# A minibinder against a DUF6950 domain-containing protein

The target is a DUF6950 domain-containing protein, or possibly one domain of it: MVQEMKRLPDWRARLAAEMDRQRRLSFSWGEQDCALGLAGGAVLAMTGVDLTADWRGRYGTAGEAAEALHAAGFQSLSDAVAEVLPERTNLLSAAVGDIGVIRSDGILGEALCIVDVSGLIVMTEHGHGRRARGDMIRAFRVG

The starting design is a 94-residue minibinder: SKKYSQEMVYFYMTIVDAFLLGKARGKKFSKEEMEQMVKKIGKGMSKKLQEQINYELAVDFFALLYKNKDKVLKMSDEELEKLVKEFLEKNINQ

The site combines a helical stretch of the target, from W11 to D20, with loop residues that include V96, V117 and S118. The binder's first helix lies across it, with L20 and L21 against target R12, and T14 and A18 against target V117. Binder D17 and D77 form salt bridges with R12, while binder R25 pairs with target D20.

All structures and effects described here come from computational prediction and may not reflect real binding. Each mutant is made from, and compared with, the working design, meaning the best one so far.

## Target R12 and the edges of the site

Introducing D to N at position 17 and D to E at position 77 into the binder decreases its predicted affinity. E77 preserves the salt bridge to target R12 and the hydrogen bond to target W11, while N17 trades its salt bridge with R12 for a neutral hydrogen bond. Binder Y10 also gains contact with target L92. The lost charge is a plausible cause, though the longer side chain at 77 could contribute.

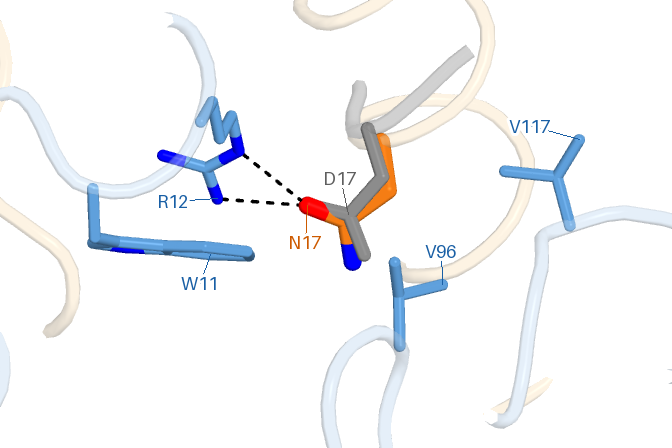
D to N at position 17 near target W11, R12, V96 and V117, with the old side chain in gray, the new one in orange and target residues in blue. In every panel, a dashed line is a polar contact in that particular model; the text goes by what most predictions agree on, which may be fewer bonds.

The mutant with G to N at position 44 and L to D at position 80 is predicted to bind much less avidly than the working design. Both original residues only graze the target. N44 now hydrogen-bonds to the backbone of target S118 and rests against R133, and D80 adds a salt bridge to target R12. These gains do not explain the result; the leucine may be needed to support the binder's own fold.

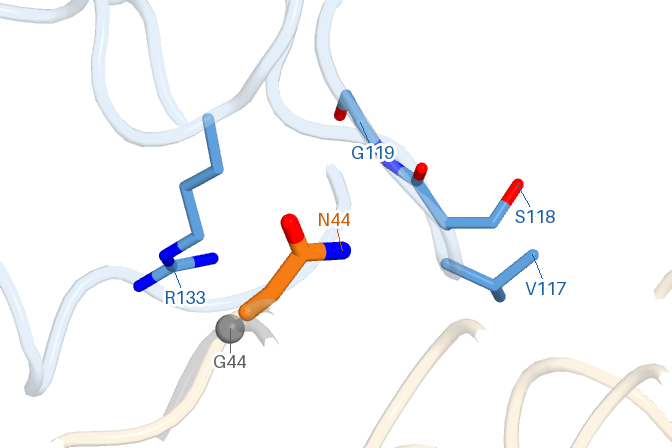
G to N at position 44, beside target V117, S118, G119 and R133.

Changing F to M at position 29 makes predicted binding weaker. This residue sits in a binder loop, and neither side chain makes lasting contact with the target, so any effect is presumably indirect.

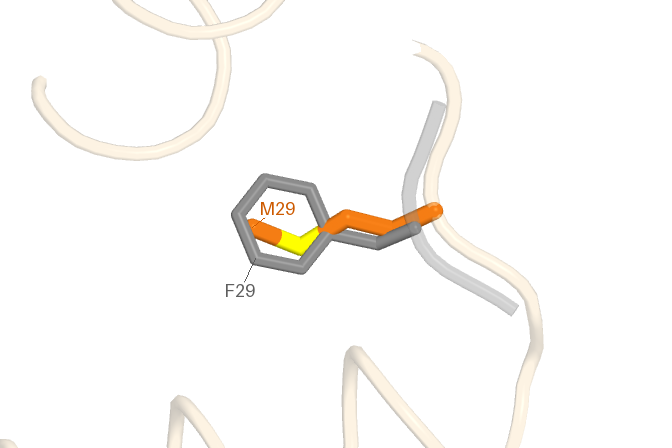
F to M at position 29, with no target residue close enough to be drawn.

Introducing A to I at position 24 together with D to N at position 77 lowers the computed affinity. The isoleucine keeps alanine's contact with target A13 and extends to R12. N77 still hydrogen-bonds to R12, but the salt bridge and the hydrogen bond to target W11 are gone. The extra nonpolar contact may be too little to repay those losses, although the two substitutions cannot be separated.

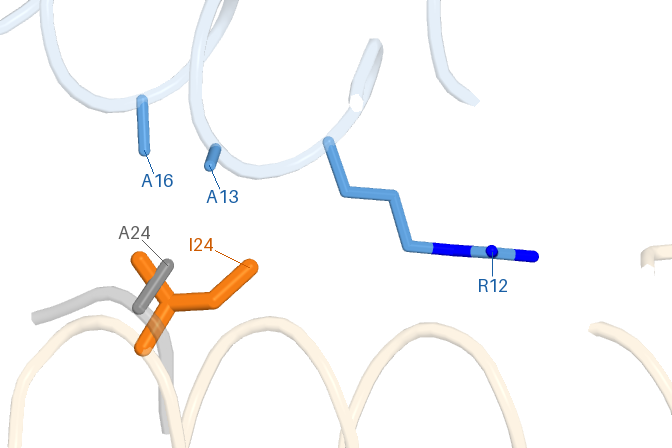
A to I at position 24, next to target R12, A13 and A16.

## The nonpolar surface from L15 to V117

The mutant combining L to M at position 21 with F to M at position 29 is predicted to bind more avidly than the working design. L21 lies against target R12 alone, whereas the longer, more flexible methionine also reaches target L15 and A16. M29 remains away from the target. Because that substitution is unfavorable by itself, the gain probably comes from M21 filling the space along the target helix. Both methionines are carried forward in the new working design.

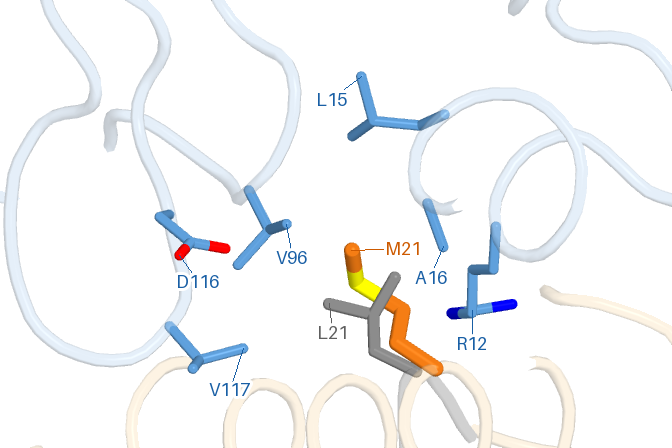
L to M at position 21, among target R12, L15, A16, V96, D116 and V117.

Substituting M to H at position 37 makes modelled binding weaker. M37, on the binder's second helix, rests against target V117, and the histidine does not maintain that contact. A shorter, more polar ring seems a poor partner for the valine's methyl groups.

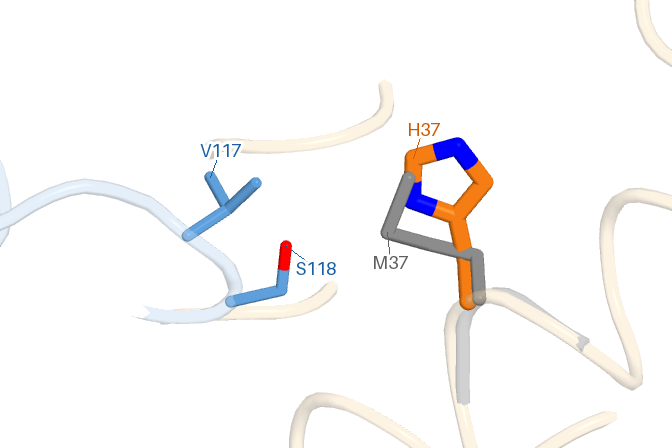
M to H at position 37, near target V117 and S118.

Introducing A to V at position 18 and L to F at position 80 sharply decreases the predicted affinity. V18 still meets target V117, but F80 gives up leucine's slight contact with target R12. Elsewhere, binder M21 loses target L15 and binder M37 loses V117. This suggests that added bulk at one or both positions pushes neighboring side chains off the target.

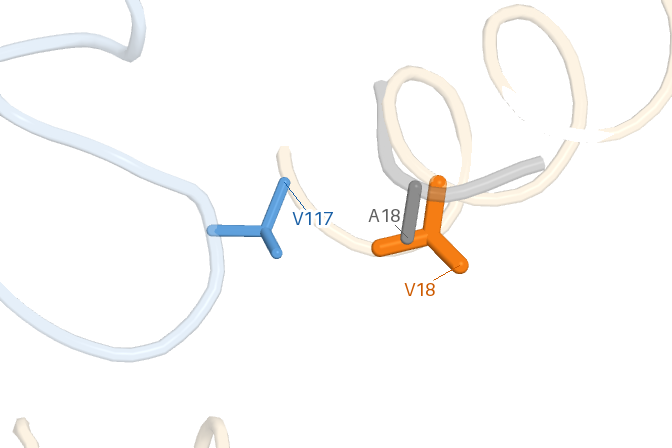
A to V at position 18, facing target V117.

The mutant with M to V at position 21 is expected to bind far less avidly than the working design. Where methionine fits against target R12, L15 and A16, the short, branched valine only brushes R12 and A16. Predicted binding at this position thus appears to follow reach, with methionine ahead of leucine and valine well short of methionine.

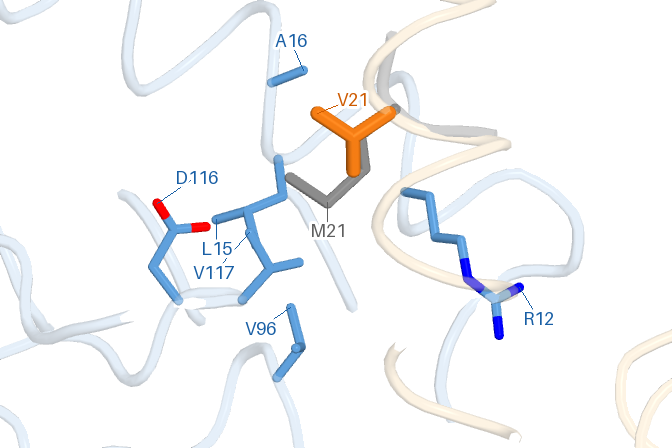
M to V at position 21, surrounded by target R12, L15, A16, V96, D116 and V117.

## Around the salt bridges

Pairing D to N at position 17 with G to E at position 44 makes predicted binding weaker. N17 again keeps its contact with target V96 while exchanging the R12 salt bridge for a hydrogen bond. Glycine at 44 scarcely reaches target R133, but E44 lies against it and hydrogen-bonds to target S118 and the backbone of G119. Both mutants containing N17 fall behind, which is consistent with a need for charge there, though neither isolates it.

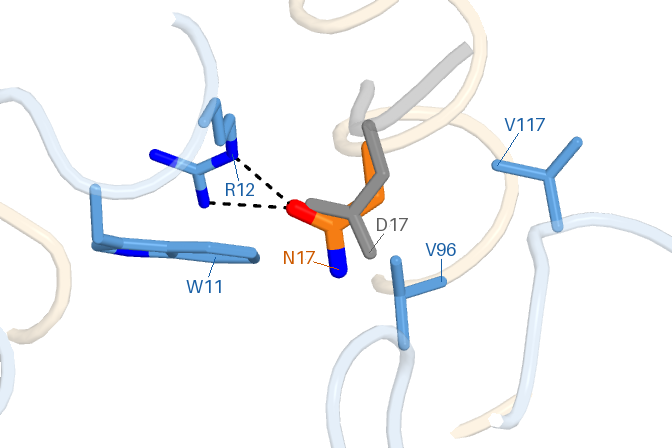
D to N at position 17, with target W11, R12, V96 and V117.

Introducing R to N at position 25 greatly reduces the computed affinity. The arginine lies along target A16 and D20 and forms a salt bridge with the latter. Asparagine, shorter and uncharged, holds none of these contacts. Binder M21 also loses target A16, and binder A24 loses target A13, so R25 appears to anchor this whole end of the first helix.

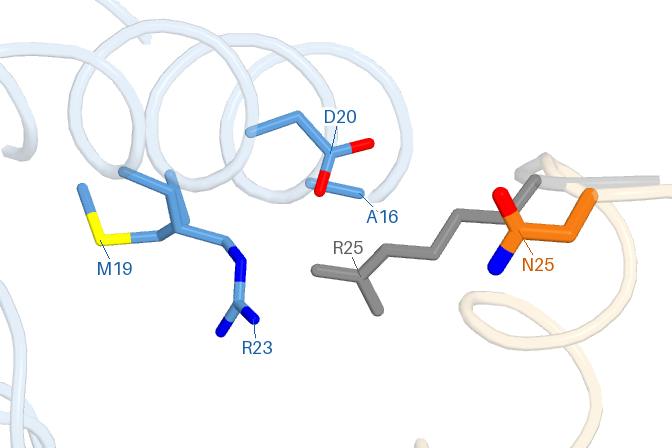
R to N at position 25, opposite target A16, M19, D20 and R23.

The mutant with L to Y at position 20 and L to Q at position 80 is expected to bind much less avidly than the working design. Y20 lies against target R12 as the leucine does, and Q80 turns a marginal contact with R12 into a hydrogen bond. The contacts offer no clear reason for the drop. Aspartate, phenylalanine and glutamine at 80 all occur in much poorer mutants, hinting that leucine's size and nonpolar shape matter, but each comes with a second substitution.

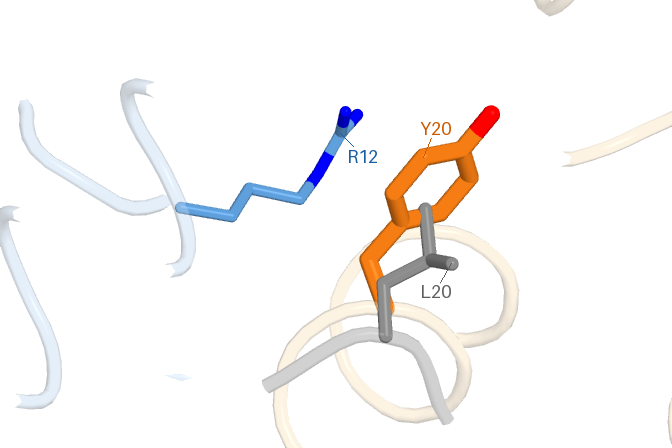
L to Y at position 20, alongside target R12.

## The supporting helices and the face of helix 1

Changing K to I at position 69 and F to Y at position 87 makes predicted binding stronger. These positions lie in the binder's fourth and fifth helices, and neither engages the target consistently before or after the change. The benefit may arise within the binder's fold, and it cannot be assigned to either substitution. Both join the working design.

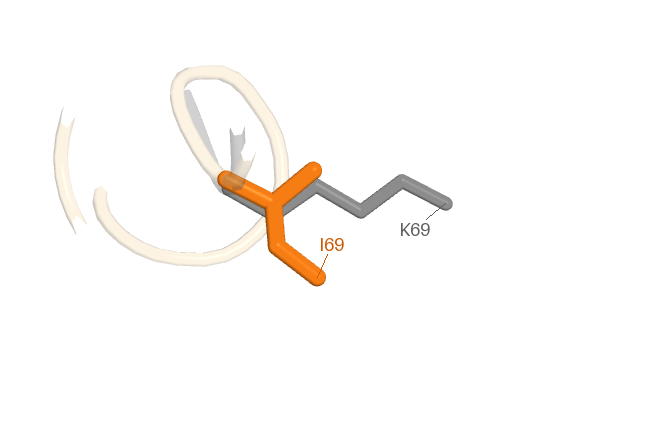
K to I at position 69, with no target residue near enough to be drawn.

Introducing A to W at position 24 and R to A at position 25 causes a large fall in modelled affinity. The tryptophan retains contact with target A13 and adds R12. A25, however, loses everything the arginine provides, including the salt bridge to target D20 and a hydrogen bond to the backbone of target A16. Given the similar result with asparagine at 25, removing the arginine could account for the fall, leaving the tryptophan's own effect unknown.

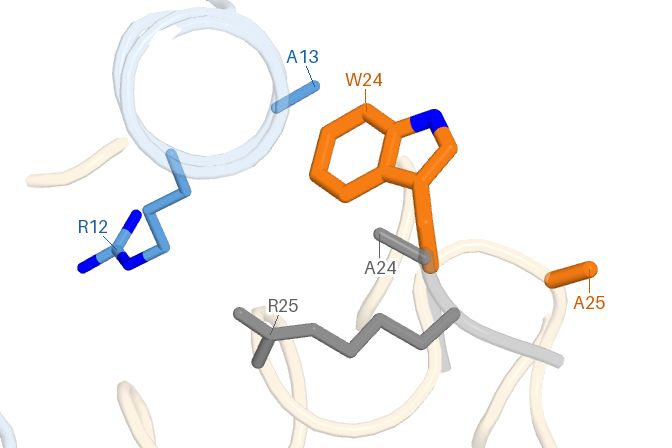
R to A at position 25 and A to W at position 24, with the old binder laid onto the new pose beside target R12 and A13.

The mutant with A to S at position 18 and D to N at position 77 is expected to bind far less avidly than the working design. The complex cannot be modelled reliably, so the new contacts are unknown. In the working design, A18 faces target V117, and D77 bonds to target W11 and R12. Putting a hydroxyl beside the valine while removing a charge beside the arginine plausibly weakens both parts of the site at once.

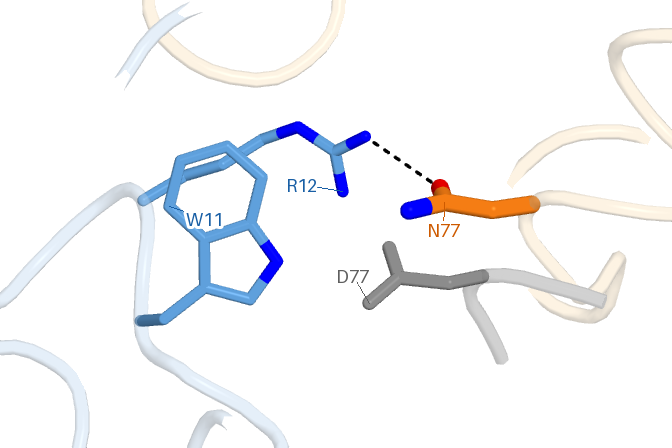
D to N at position 77, near target W11 and R12.

Substituting I to Y at position 41 makes predicted binding much weaker. I41, on the second helix, lightly touches target V117, and the tyrosine presses more fully against it. Meanwhile, binder R25 no longer lies as snugly against target D20. The large ring may shift the binder on the target, so that a local gain costs a better fit elsewhere.

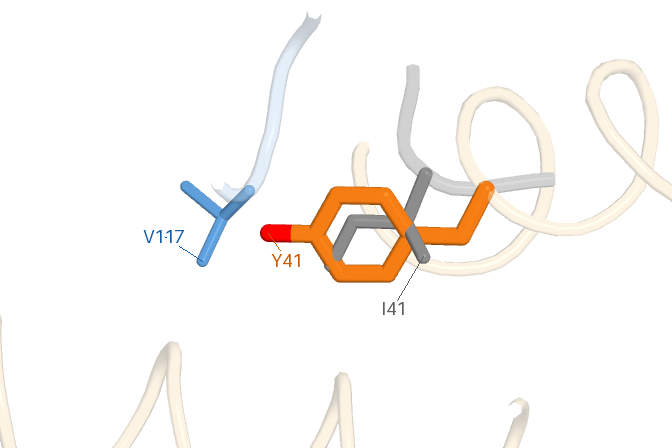
I to Y at position 41, next to target V117.

Introducing Y to N at position 10 increases the predicted affinity. Y10, on the first helix, lies against target A94 and A95 and hydrogen-bonds to the backbone of A94, whereas N10 only skims target L92 and S93. Losing contacts does not itself explain a gain, but a smaller side chain may let the helix settle more comfortably. N10 is carried forward.

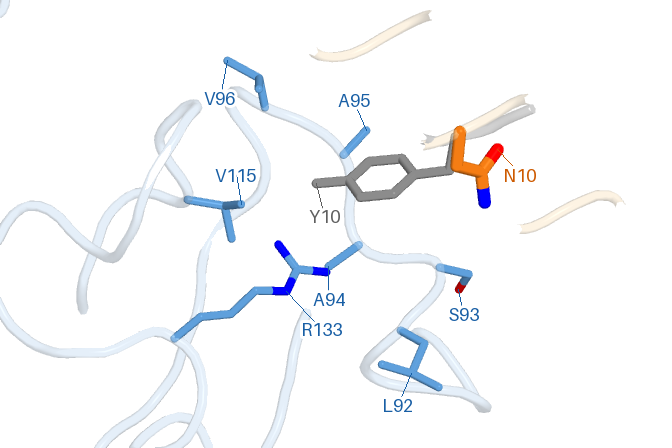
Y to N at position 10, near target L92, S93, A94, A95, V96, V115 and R133.

## The resulting interface

The best design overall carries N10, M21, M29, I69 and Y87: SKKYSQEMVNFYMTIVDAFLMGKARGKKMSKEEMEQMVKKIGKGMSKKLQEQINYELAVDFFALLYKNIDKVLKMSDEELEKLVKEYLEKNINQ

It is predicted to bind far better than the starting design, and its interface is modelled with confidence. The original salt bridges remain, and binder M21 touches target V96 as well as R12, L15 and A16.

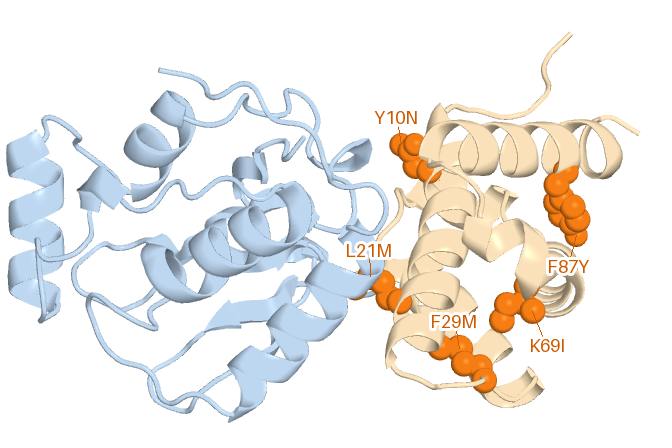
The whole final complex, with the target in pale blue, the binder in pale orange and side chains that differ from the start as orange spheres.

## What the target wants

The clearest preferences in the predictions are at binder positions 21 and 25. They favor a long, flexible, nonpolar methionine at 21, reaching toward target L15 and A16, and an arginine at 25 to pair with target D20. Short side chains are best avoided at both.

Around target R12, the predictions favor aspartates at binder positions 17 and 77, with leucines retained at 20 and 80, although all this evidence comes from paired substitutions. Target V117 appears to want close nonpolar contact, supplied by binder T14, A18 and M37, without histidine at 37 or a bulky tyrosine at 41. At position 10, the smaller asparagine is preferred to tyrosine.

Extra contact alone is a poor guide on this target, since new polar bonds from binder positions 44 and 80 and larger residues at 24 appear only in mutants predicted to be weaker. The predictions favor a first helix that sits closely on the nonpolar surface, held by salt bridges to target R12 and D20.